A nanobody against the cytochrome subunit of sulfide dehydrogenase

We start with a nanobody of 114 residues that has no reliably predicted way of sitting on its target, the cytochrome subunit of sulfide dehydrogenase from Pseudomonadota. All the structures and changes in binding here come from a computer model, with nothing measured at the bench.

The target sequence is: MREPSRLRPLAIAALLAGPCASAPAADAARAQEIVQGKCFICHGADGESSSPVFPRLAGQHAAYVARQLADYQSGRRKSDTMRPMVDDLSADDFVALGRYFESRTPLAHPQPDGELAQVGRFIFERGNPYSGIPSCASCHGRNGHGTDTLPRLAGQHAQYIESQLKKFNSRERTNDNAVMHSVASKLTELETKAVSAYISGMK

The starting nanobody is: QVQLQESGGGLVQAGGSLRLSCAASGSKLSFTSSGWYRQAPGKQREFVAISRKKYVLVAGSVKGRFTISRDNAKNTVYLQMNSLEPEDTAVYYCNVDKGNTNYWGQGTQVTVSA

Residues are numbered sequentially along each chain, not by an antibody scheme. Mutations are always in the binder, and each design is built on, and compared with, the best design so far.

We begin with R52H, in CDR2, which leaves the ranking about the same. The model cannot place the nanobody with either arginine or histidine here, so there are no contacts to compare, and we keep the starting sequence.

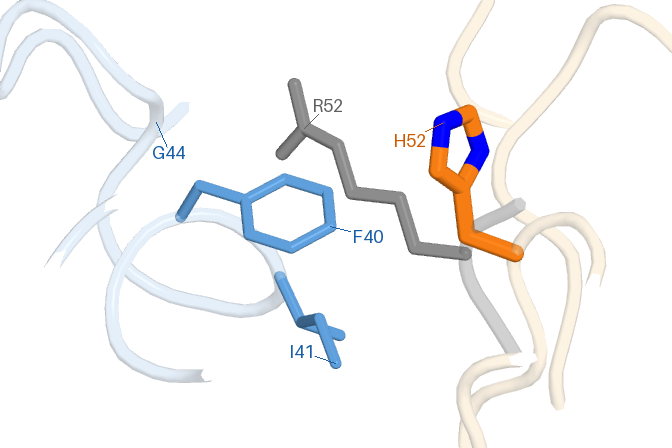
R52H near target F40, I41 and G44, with the old side chain in gray, the new one in orange and target residues in blue. Each close-up shows one of several predicted models, with close polar atoms joined by dashes; the discussion ignores those that don't recur across predictions.

Next is N102F, in CDR3, and the modelled interaction gets far stronger. The nanobody now takes up a definite pose, with F102 against target S50, S51, P52 and H157. Aromatic rings pair well with proline and histidine, so phenylalanine probably anchors these loops in a way that small, polar asparagine cannot. We carry N102F forward.

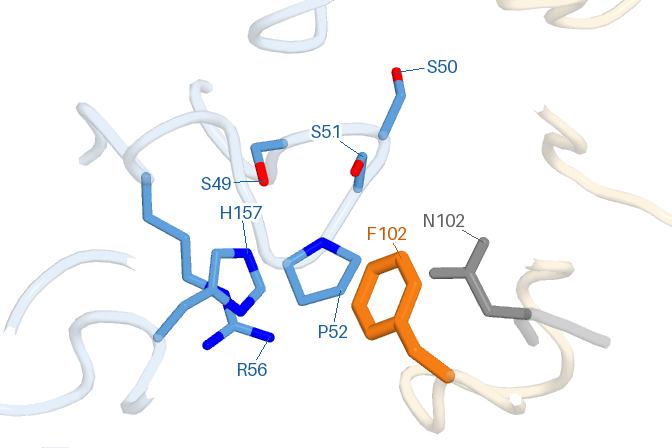
N102F among target S49, S50, S51, P52, R56 and H157.

I50L/V56S/L57K, all in CDR2, has essentially no predicted effect. Binder position 50 keeps target I41 but trades S50 and F54 for C42. Position 56 only grazes target I41 either way, and lysine at 57 rests on I41 as leucine does, presumably through its hydrocarbon stem. None of these is kept.

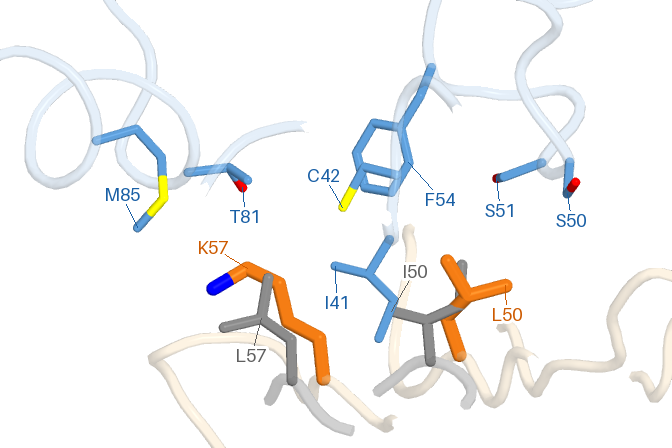
I50L and L57K with target I41, C42, S50, F54 and M85.

With L57W, the design ranks worse. Leucine lies against target I41, whereas tryptophan lies against M85 instead. Both partners are hydrophobic, but the large ring may fit poorly beside I41. Leucine stays.

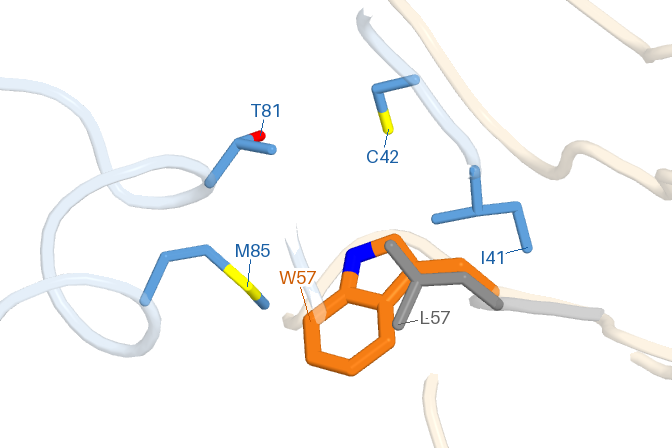
L57W beside target I41, C42, T81 and M85.

V56S/D97W/F102N, spanning CDR2 and CDR3, is far inferior by the score. The model no longer settles on a pose. Beforehand, binder V56 only brushes the target and D97 has no consistent contact, while F102 sits on the patch around target P52. Undoing N102F is the likely cause, given what that mutation does alone, though the other two may contribute. We discard all three.

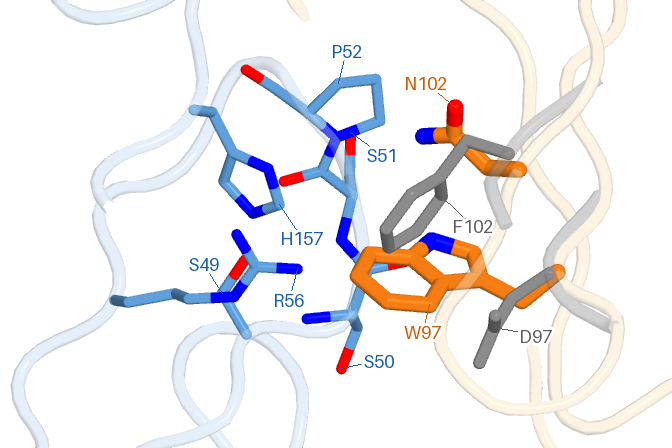
F102N and D97W, overlaid on the earlier pose, with target S49, S50, P52 and H157.

Now take Y55R, in CDR2: the nanobody is predicted to bind more tightly. Tyrosine rests on target F40 and I41. Arginine keeps the F40 contact and donates a hydrogen bond to the backbone of target G37. Its long stem and polar tip seem to suit a helix that offers both a nonpolar surface and a carbonyl oxygen. N102F/Y55R becomes the best design so far.

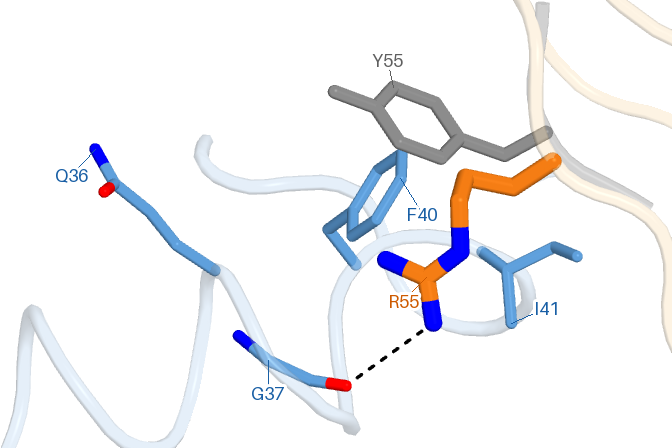
Y55R with target Q36, G37, F40 and I41.

For F102M, the predicted effect is strongly negative. Methionine still reaches target S50 and S51, but not P52 or H157. Elsewhere, binder S33 loses its hydrogen bond to the target S50 backbone, and binder Q44 loses both its hydrogen bond to S163 and its contact with K166. A new backbone hydrogen bond from binder R45 to target Q159 does not compensate. Hydrophobicity alone is apparently not enough at 102, and phenylalanine stays.

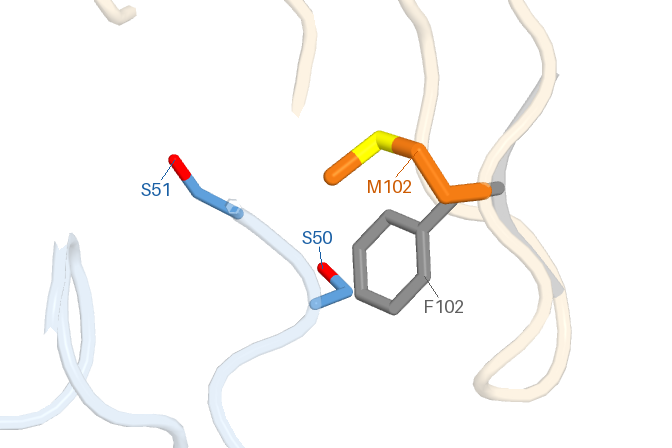
F102M with target S50 and S51, the earlier binder overlaid on the new pose.

R55L makes the modelled interaction much weaker. Leucine's side chain cannot donate a hydrogen bond, and it merely skims target G37 and leaves F40. The whole nanobody shifts, and binder S33 and Q44 again lose their contacts with target S50, S163 and K166. This suggests that position 55 helps set the orientation of the binder, and we retain arginine.

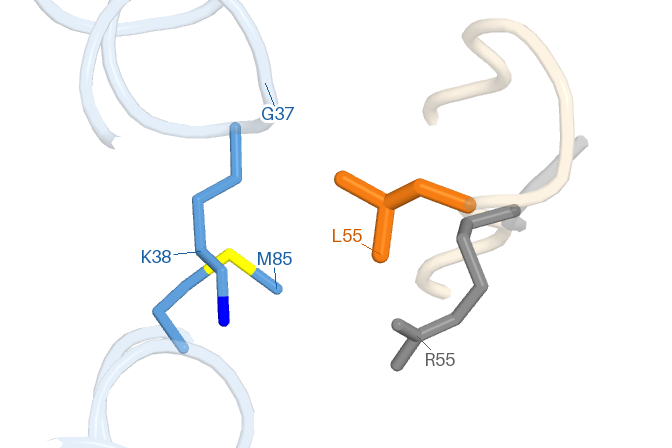
R55L with target G37, K38 and M85, the earlier binder overlaid on the new pose.

S33P/R52P/N95E changes one residue in each CDR and ranks far worse. No dependable pose remains. In the parent, S33 hydrogen-bonds to the target S50 backbone, R52 lies on target I41 and hydrogen-bonds to S50, and N95 touches target P52. Prolines remove hydrogen-bond donors and constrain the backbone, while glutamate adds a charge. Any of these could hurt, and we keep none.

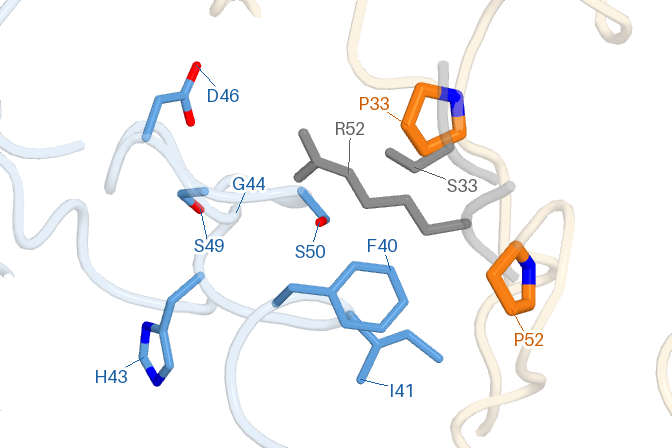
R52P and S33P, overlaid on the earlier pose, near target F40, I41, S49 and S50.

R52G, on its own, is predicted to bind far more weakly. Glycine has no side chain to cover target I41 or reach S50, and the placement of the nanobody becomes uncertain. The lost contacts are a plausible cause, perhaps along with a floppier CDR2. R52 remains.

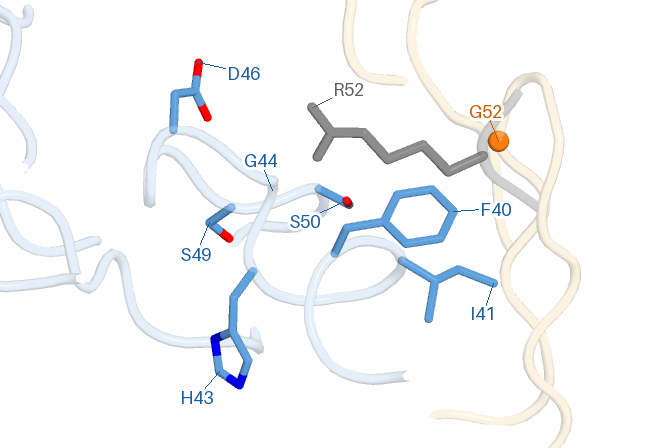
R52G, overlaid on the earlier pose, near target F40, I41, D46 and S50.

F102W comes out far inferior by the score. Tryptophan keeps target S50 and P52 but gives up S51 and H157. Binder D97 gains a contact with target S50, yet binder S33 loses its hydrogen bond, Q44 leaves target K166, and I50 leaves target F54. The larger ring probably disturbs the fit across the interface, so we stay with phenylalanine.

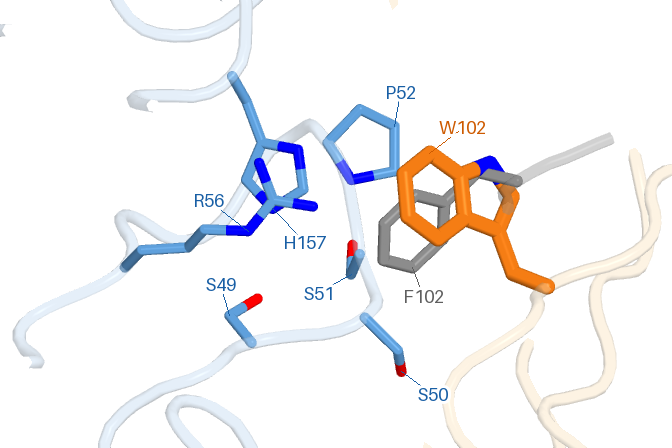
F102W among target S50, S51, P52 and H157.

With R55Q/L57G/F102Y, the modelled interaction gets far weaker. The binder can no longer be placed with confidence. Three sets of contacts are altered at once: R55 on target G37 and F40, L57 on I41 and M85, and F102 on the P52 patch. We cannot separate the shorter glutamine, the missing leucine side chain and the added hydroxyl, and the set is dropped.

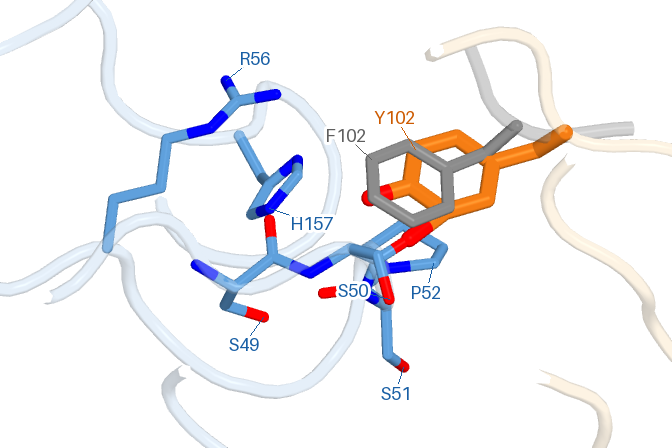
F102Y among target S50, S51, P52 and H157.

L57Y ranks about level with the best design so far. Tyrosine covers target I41 and M85 just as leucine does, so a ring can be accommodated here, although with no evident benefit. We keep leucine.

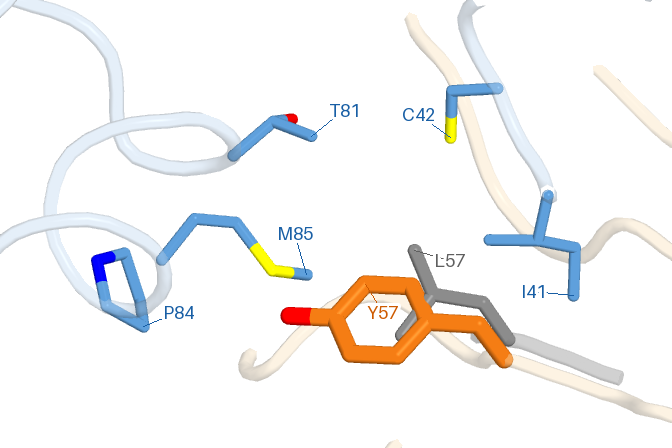
L57Y beside target I41, T81, P84 and M85.

The predicted effect of L57F is negative. Phenylalanine holds target I41 and M85 and adds T81, while binder D97 and N100 pick up target S50 and H109, respectively. However, binder F47 comes off target T81, I50 off F54, and W104 off V53. Those losses may outweigh the gains, though the contacts do not tell us why the similar tyrosine avoids them. Leucine again stays.

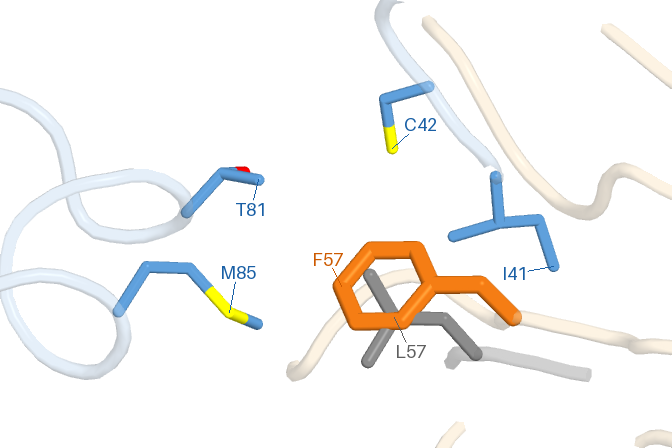
L57F beside target I41, C42, T81 and M85.

R52N ranks far worse. As with glycine, the model finds no trustworthy pose. Asparagine can form hydrogen bonds, but it is probably too short to lie along target I41 and also reach S50. We hold on to arginine.

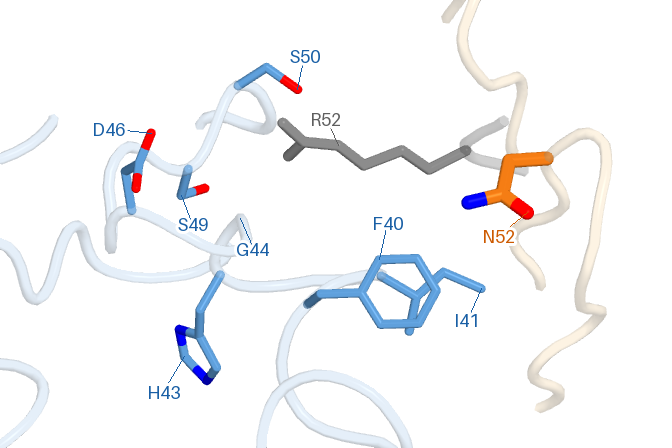
R52N near target F40, I41, D46 and S50.

V56K/D97E/N100R, in CDR2 and CDR3, is predicted to bind more tightly. Position 56 still only brushes target I41, and position 97 does the same with S49 and S50. At 100, asparagine's glancing contact with target E48 and L107 gives way to arginine resting on L107. That is the clearest structural change, and the added positive charge may also matter, but no mutation here is tested alone. We carry all three forward.

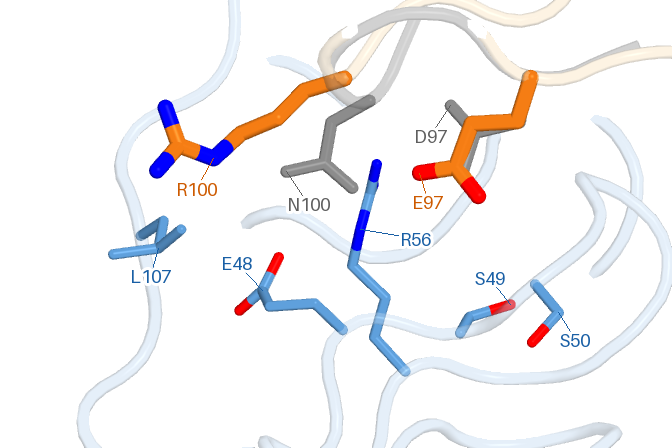
N100R and D97E with target E48, S49, S50, R56 and L107.

The best design overall is therefore Y55R/V56K/D97E/N100R/N102F, which ranks far better than the start and has a confidently predicted interface.

Its sequence is: QVQLQESGGGLVQAGGSLRLSCAASGSKLSFTSSGWYRQAPGKQREFVAISRKKRKLVAGSVKGRFTISRDNAKNTVYLQMNSLEPEDTAVYYCNVEKGRTFYWGQGTQVTVSA

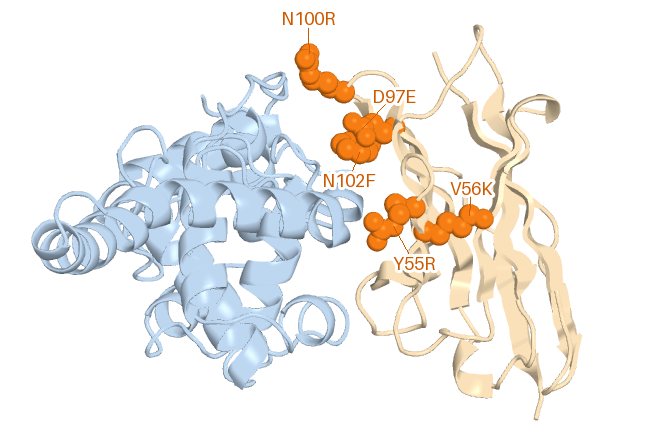
The whole final complex, with the target in pale blue, the binder in pale orange and side chains that differ from the start as orange spheres.

So what does this target want from a binder? Above all, the predictions favor phenylalanine at 102, against target S50, S51, P52 and H157. They favor arginine at 52, bridging target F40 and I41 to S50, and arginine at 55, lying on F40 and bonding to the G37 backbone. Leucine suits position 57, over target I41 and M85, with tyrosine about as good. K56, E97 and R100 are favored as a group.

Around these, binder S33 hydrogen-bonds to target S50, I50 meets I41, S50 and F54, and N95 meets P52. The framework takes part too, although it is never varied: Y37 and Q44 hydrogen-bond to target S51 and S163, respectively, F47 covers F54 and T81, and W104 covers P52, V53 and Q159.

The predictions argue against asparagine, methionine or tryptophan at 102, glycine or asparagine at 52, leucine at 55, and phenylalanine or tryptophan at 57. What they favor is a ring of just the fitting size on the target's P52 loop, together with long side chains that can both pack and hydrogen-bond beside its F40 and I41.